# Mutational analysis of a minibinder against arginine decarboxylase

The target is arginine decarboxylase from Halobacteria.

Target sequence: MPIDVVWGTGSGRTELGAFDAALSDANVHNYNLVELSSIVPEGATVERVGALDSGRWTTGDLVAVVLASRTSSTPGERVAAGLGWALAEEGGVFVENDAPTAAACERLLDANLADARSIRDWHWTGESERQVVEGVVGDAGAGAAVVAAVFHPISGGYRDDNR

Starting binder sequence: GRERYYIDVRLELEGREFDPSHDDYILYLRLTAEKIRVSDDRVVKEAWADFSVYEGDRPGARFIISLALQYVAQLLR

Structure prediction before any mutation:
Amino acid sequence: MPIDVVWGTGSGRTELGAFDAALSDANVHNYNLVELSSIVPEGATVERVGALDSGRWTTGDLVAVVLASRTSSTPGERVAAGLGWALAEEGGVFVENDAPTAAACERLLDANLADARSIRDWHWTGESERQVVEGVVGDAGAGAAVVAAVFHPISGGYRDDNR
Amino acid sequence: GRERYYIDVRLELEGREFDPSHDDYILYLRLTAEKIRVSDDRVVKEAWADFSVYEGDRPGARFIISLALQYVAQLLR
């Protein structure tokens, strides 16, 4: 199962607007995000793509994600978000963190992923990896950083026939 | 009075296509859930999810089908 890692930063008048802009930078702003816990099935592969390829997706699709995000409205403040992951024969694990700086985020991700690996007696197939992004609160009023692992598109709908 | 309902679920294969970059077939699936009123067996609400899985990836397929089930359950609410 292919998993795409995307990331972005954004600005806005509010933290919600900045968050939406950061999702836009990652090209995941037009979908309904469903946050999963951080466990994936065996045979998963992870690729850093930066922004989602919109060619396979329709506005309003359900997008399952592992999501790290941070927003701030304090002028000059930094915001960082990140994911760490490791894959094994049995499956995979993600860890998600946010922090005031990229360096702090990296330290948290490394510590949390080390703990996650120590709990699982798994046959790890590669080295631990991470992706972090850092933004800053500028003149717009708010800033945001996001990193997401994007699992699979699900298009759906419903019809009410209440007769 | 209070109406009673049950849910009917089906999974249908909509298409199959070879993906040379993964050396595997893509199965295009639709999961449909219908909310049916017990008193007259009428479908009062229908929800569906369209998605794809790799034929040779059973763990991935199980994972995605589970997500699709959760999605259609939410849409039926």
């Amino acid at each position: 199962m292919p998993i795409d890692v995307v990331w972005g930063t954004g600005s806005g008048r509010t933290e919600l607007g900045a968050f939406d802009a950061a999702l836009s930078d990652a090209n995941v702003h037009n979908y309904n995000l469903v946050e999963l816990s951080s466990i994936v099935p065996e045979g998963a592969t992870v690729e850093r793509v930066g922004a989602l390829d919109s060619g396979r997706w329709t506005t309003g699709d359900l997008v399952a994600v592992v999501l790290a995000s941070r927003t701030s409205s304090t002028p000059g403040e930094r915001v960082a978000a990140g994911l760490g992951w490791a894959l094994a024969e049995e499956g995979g694990v993600f860890v998600e963190n946010d922090a005031p700086t990229a360096a702090a985020c990296e330290r948290l991700l490394d510590a949390n992923l080390a703990d996650a690996r120590s709990i699982r007696d798994w046959h790890w197939t590669g080295e631990s990896e991470r992706q972090v992004v850092e933004g800053v609160v500028g003149d717009a009023g708010a800033g945001a950083a996001v990193v997401a692992a994007v699992f699979h598109p699900i298009s759906g709908g419903y019809r009410d026939d209440n007769r | 009075g209070r109406e009673r309902y049950y849910i009917d679920v089906r999974l249908e294969l909509e298409g199959r296509e070879f993906d040379p970059s993964h050396d595997d077939y893509i199965l295009y699936l639709r999961l449909t859930a219908e909310k049916i009123r017990v008193s007259d067996d009428r479908v009062v609400k229908e929800a569906w999810a369209d998605f794809s899985v790799y034929e040779g990836d059973r763990p991935g397929a199980r994972f995605i089908i589970s997500l699709a089930l959760q999605y259609v359950a939410q849409l039926l609410r």

All structures and binding effects described here are computed, and none is measured.

## The edge strand and adjoining helix

The first trial combines the binder mutations D40→Q, K45→N, E46→I and Y71→F. D40 has no stable target contact, K45 lies against target Y158 and forms a salt bridge with target D160, and E46 pairs its backbone with target R159. Y71 rests on target L62, I154 and G156. The variant is predicted to bind much less strongly than the starting design, which remains the parent sequence. No reliable complex emerges. Losing the salt bridge may contribute, but the mutations cannot be separated.

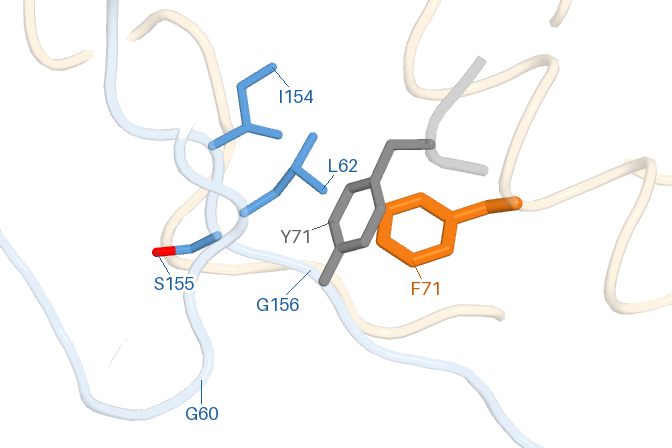
Y71→F, laid onto the parent's pose near target L62, I154 and G156, with the old side chain gray, the new one orange and target residues blue. These views use one predicted model apiece and draw its polar contacts as dashes; a bond that most other predictions lack is treated as absent in the text.

The next trial makes A68→K in the binder helix, where alanine grazes target I154. The mutation is a large predicted loss for binding and is discarded. The binder's placement becomes uncertain, perhaps because a long, charged side chain fits poorly beside a hydrophobic residue.

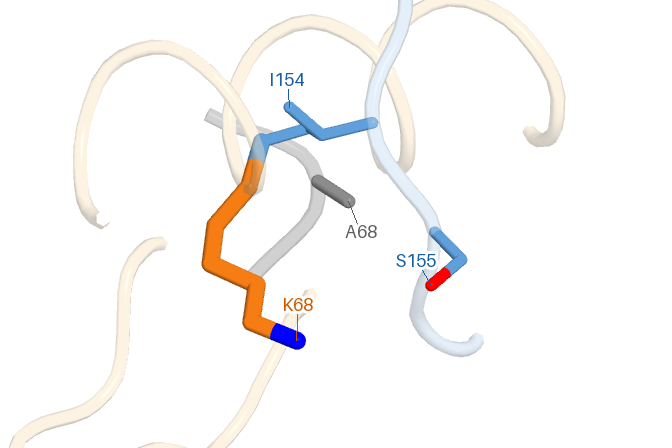
A68→K beside target I154 and S155.

The third trial introduces I26→L, D50→T, P59→A and I64→M. I26 has no lasting contact, D50 pairs its backbone with target S155, P59 meets target E42, and I64 touches target M1 and H152. With these mutations, binding is expected to be better, and the variant becomes the parent sequence. T50 and A59 keep the earlier contacts, L26 brushes target H152, and binder M64 and L67 both gain contact with target I154. Fuller hydrophobic packing is a plausible explanation, although no mutation can be credited alone.

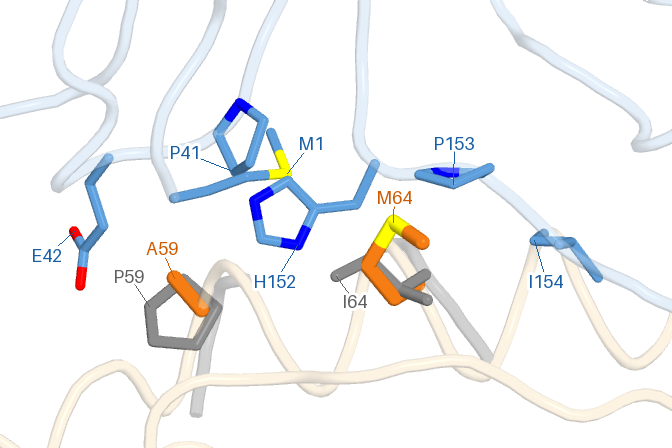
I64→M and P59→A near target M1, E42, H152 and I154.

L67→F alters a helix residue that now sits against target I154. Its predicted effect is to weaken binding, so leucine stays. Phenylalanine reaches target V34 and A64 as well as I154, and binder T50 gains a hydrogen bond to the backbone of target S155. These added contacts do not explain the loss, though the rigid ring may be harder to accommodate.

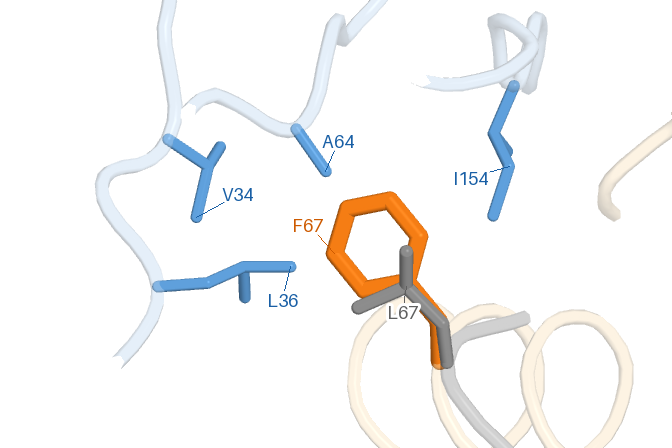
L67→F among target V34, L36, A64 and I154.

Further along the helix, L75→D replaces a leucine covering target G156, G157 and Y158. The resulting sequence is predicted to bind far more loosely and is set aside. Aspartate retains only target Y158, which binder K45 no longer touches, while binder T50 gains a hydrogen bond to the backbone of target S155. Glycines leave a strand's surface open, and a short, charged side chain probably covers it poorly and is costly to remove from water.

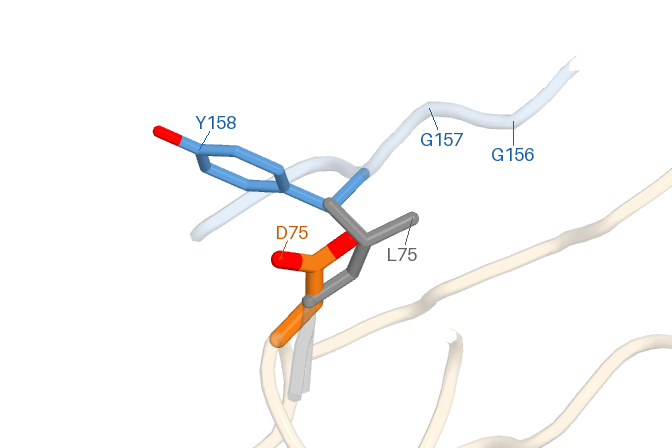
L75→D opposite target G156, G157 and Y158.

W48→S changes a binder strand residue that also covers target G156, G157 and Y158, and pairs its backbone with that of G157. This variant is expected to bind much less strongly, and tryptophan is kept. No dependable binding arrangement is found. Serine can make the same backbone hydrogen bonds, which suggests that the broad indole ring is needed to support the pairing.

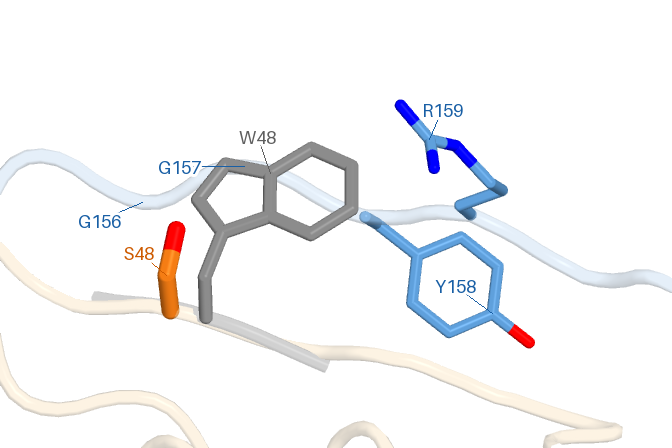
W48→S alongside target G156 to R159.

At the start of that strand, V44→Y replaces a valine whose backbone bonds to that of target D161. The mutation is a computed loss for binding and is not retained. Tyrosine makes the same bond and adds nothing, so the contacts leave the decline unexplained.

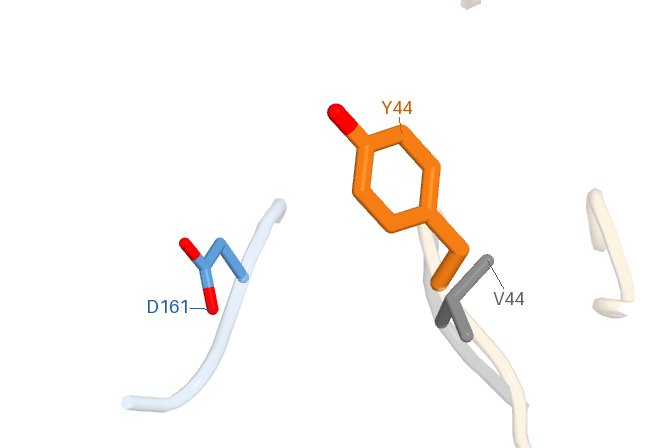
V44→Y next to target D161.

D8→V lies in the binder's first strand, where aspartate has no persistent contact with the target. If it is made, binding is predicted to be comparable, and the parent sequence stands. Valine finds no partner either, consistent with a position outside the interface.

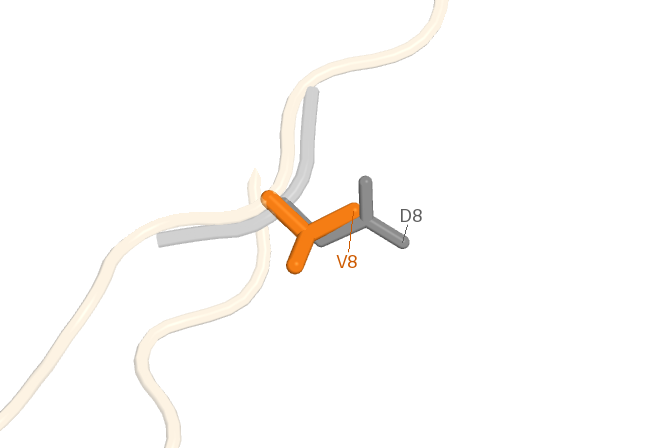
D8→V, with no target residue near enough to be drawn.

Another trial joins V43→Y, E46→Y, A49→F and L75→F. V43 lightly touches target D161, and A49 skims target I154 to G156. E46 has both a backbone bond and a salt bridge to target R159 in this parent, while L75 covers target G156 to Y158. The expected effect is to weaken binding greatly, and the set is dropped. The complex cannot be modelled with confidence. Crowding by the aromatic rings or loss of the glutamate's charge could be responsible.

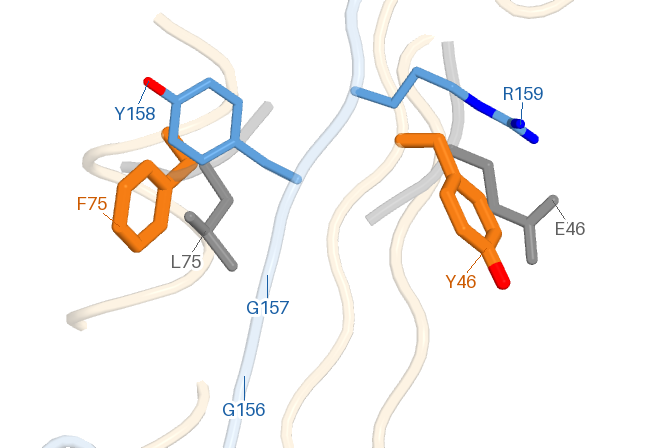
E46→Y and L75→F near target G156 to R159.

## The target's amino terminus and surrounding rim

D57→Q changes a binder loop residue that lies against target M1 and hydrogen-bonds to its backbone. The sequence containing it is predicted to bind more loosely, so aspartate remains. Glutamine preserves the hydrogen bond but loses the packing, suggesting that the shorter, acidic side chain fits this spot better.

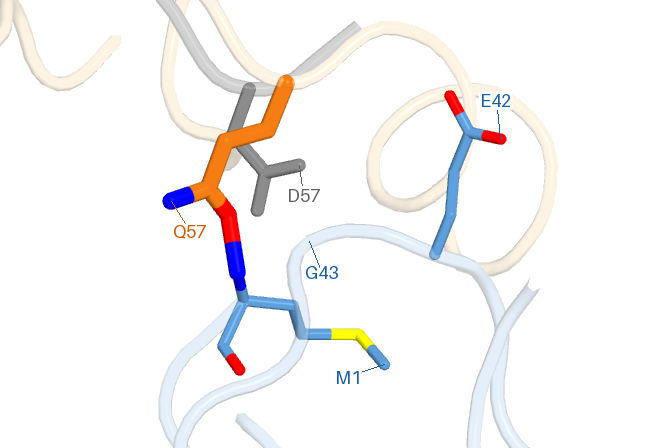
D57→Q near target M1, E42 and G43.

F63→V replaces a helix residue nestled among target M1, L36, P41 and F151. The variant is predicted to bind less strongly and is not carried forward. Valine reaches only target M1 and P41. Binder F51 also loses contact with target I154, as does binder A59 with target E42. The small side chain appears to underfill this hydrophobic pocket and may let the helix shift.

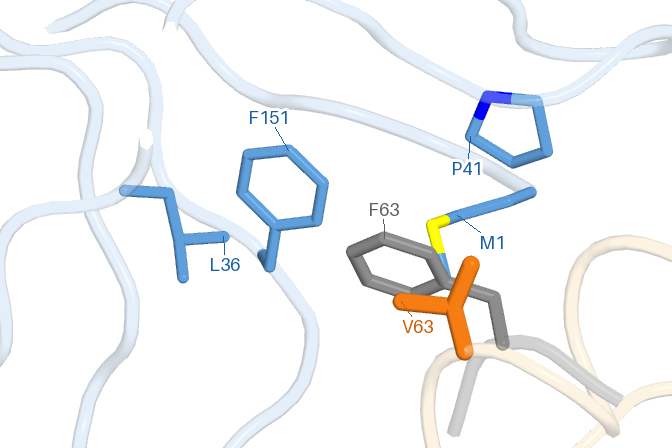
F63→V among target M1, L36, P41 and F151.

S21→K alters a binder loop serine with no regular partner on the target. The mutation is a predicted gain for binding and enters the parent sequence. Lysine forms a salt bridge with target E47, probably because it supplies both reach and a complementary charge. Elsewhere, binder H22 meets target P2, binder Y54 meets target H152, and binder R42 hydrogen-bonds to the backbone of target R163, all of which may contribute.

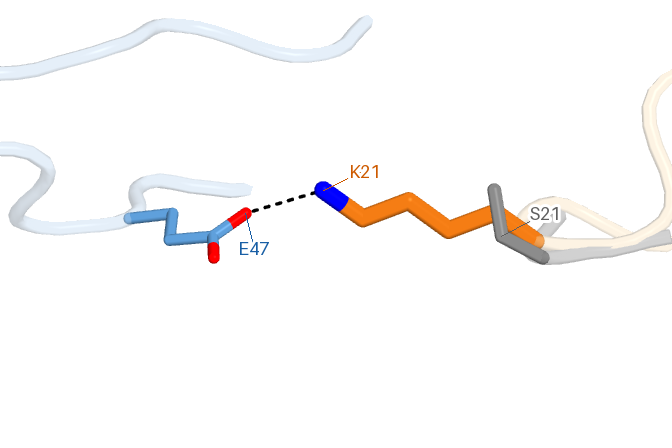
S21→K and target E47.

On the edge strand, S52→E replaces a serine hydrogen-bonded to target H152. With this mutation, binding is expected to be about the same, and serine is retained. Glutamate forms a salt bridge with target R56 in place of that bond, while binder R42 and Y54 lose their contacts with target R163 and H152, respectively. The gain and losses seem to cancel.

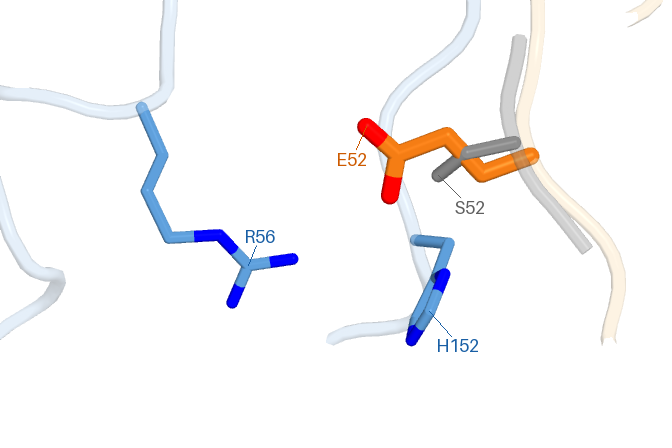
S52→E near target R56 and H152.

H22→Y changes the loop residue beside binder K21, where histidine rests on target P2. Its modelled effect is to strengthen binding, and the variant becomes the parent sequence. Tyrosine keeps the proline contact, binder E17 gains a salt bridge with target R56, and binder Y54 loses contact with target H152. Tyrosine rings often stack well on proline, which may account for the gain together with the new charge pair.

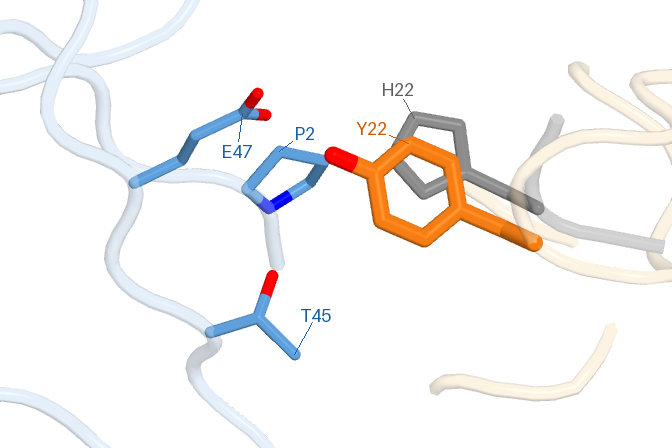
H22→Y near target P2, T45 and E47.

## The strand pairing and the helix face

The following trial makes Y28→M, R42→T, E46→Y and T50→V. Y28 and R42 have only glancing contacts, with target R56 and N162 respectively. E46 holds target R159 through backbone and charge, and T50 pairs with target S155. This sequence is predicted to bind far more loosely and is rejected. Its position on the target is unresolved. Removing the E46 salt bridge is one possible cause, but the other mutations may matter as much.

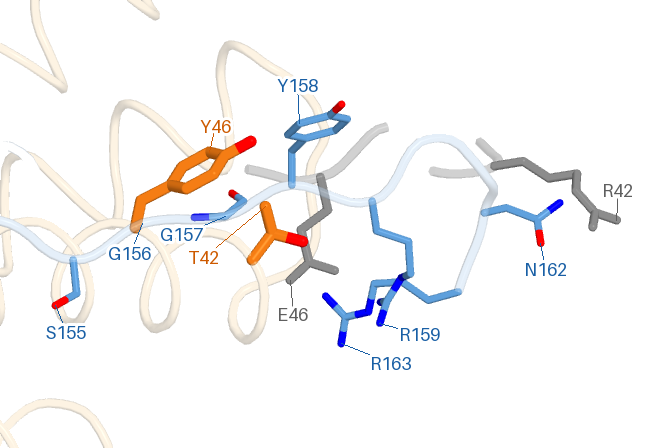
E46→Y and R42→T, laid onto the parent's pose near target R159, N162 and R163.

A59→L enlarges a residue at the start of the binder helix that touches target E42. The variant is expected to bind less strongly, so alanine stays. Leucine touches the same glutamate, and the contacts offer no clear reason. Extra nonpolar bulk may be unhelpful beside a charged residue.

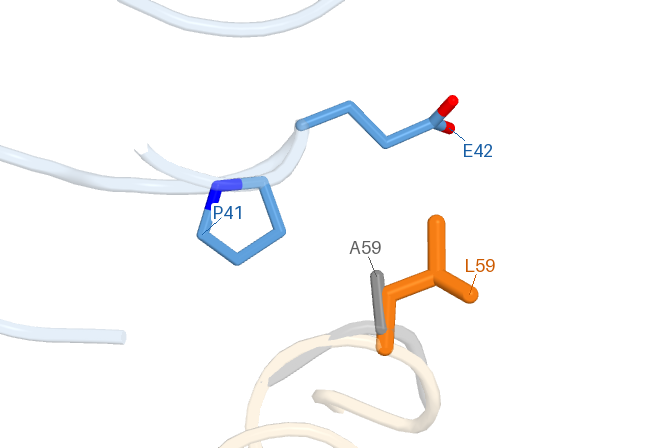
A59→L beside target P41 and E42.

R10→A, K45→G, E46→K and Y54→R are tested together. R10 has no consistent contact, K45 engages target Y158 and D160, E46 pairs with target R159, and Y54 lies on target P2. The combination is a large predicted loss for binding and is not adopted. No trustworthy pose results. Glycine cannot form the salt bridge with target D160, and lysine at position 46 could repel target R159, but neither effect is isolated.

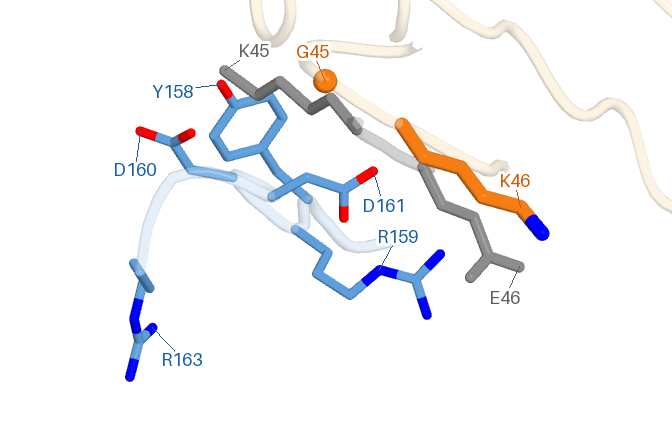
E46→K and K45→G near target Y158, R159 and D160.

A further trial combines Y28→H, F63→L, L67→I and Y71→H. In this parent, Y28 grazes target R56, and L67 only brushes target A64 and I154. F63 sits among target M1, L36, P41 and F151, and Y71 spans target L62, I154 and G156. With these mutations, binding is predicted to be much poorer, and the parent sequence is kept. I67 settles against target L36 and I154, but L63 loses target L36, H71 retains only target L62, and H28 has no stable contact. The links from binder E17 to target R56 and from binder S52 to target H152 also disappear. Together, these losses probably outweigh the packing gained.

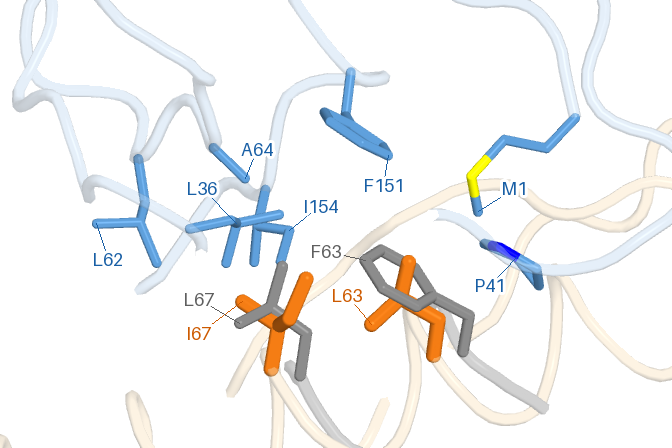
F63→L and L67→I among target M1, L36, P41, F151 and I154.

## The interface as a whole

The best design carries S21→K, H22→Y, I26→L, D50→T, P59→A and I64→M. It is predicted to bind far better than the starting design, and its interface is modelled with confidence.

Final binder sequence: GRERYYIDVRLELEGREFDPKYDDYLLYLRLTAEKIRVSDDRVVKEAWATFSVYEGDRAGARFMISLALQYVAQLLR

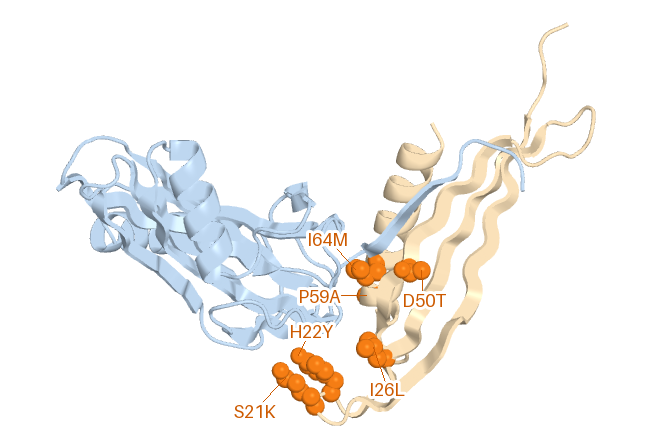
The final complex, with the target pale blue, the binder pale orange and side chains that differ from the start shown as orange spheres.

The predictions favor a binder strand whose positions 46, 48 and 50 pair with the backbone of target R159, G157 and S155. Large nonpolar side chains, binder W48 and L75, cover target G156 to Y158, and serine at the former or aspartate at the latter is predicted to be very costly. Binder K45 and E46 complement the charges of target D160 and R159 and seem worth keeping, although they are only ever changed alongside other residues.

On the binder helix, the predictions favor phenylalanine at 63 for the pocket around target L36 and F151, with M64 and Y71 covering target I154, though those two are not tested singly. At the rim, they favor lysine at 21 opposite target E47, tyrosine at 22 against target P2, and aspartate at 57 beside target M1.

Added bulk does not reliably help. Tyrosine at binder position 44, leucine at 59, phenylalanine at 67 and especially lysine at 68 all weaken predicted binding and are best avoided. The favored binder preserves the strand pairing and its hydrophobic cover, then extends to the rim with side chains that complement the target there.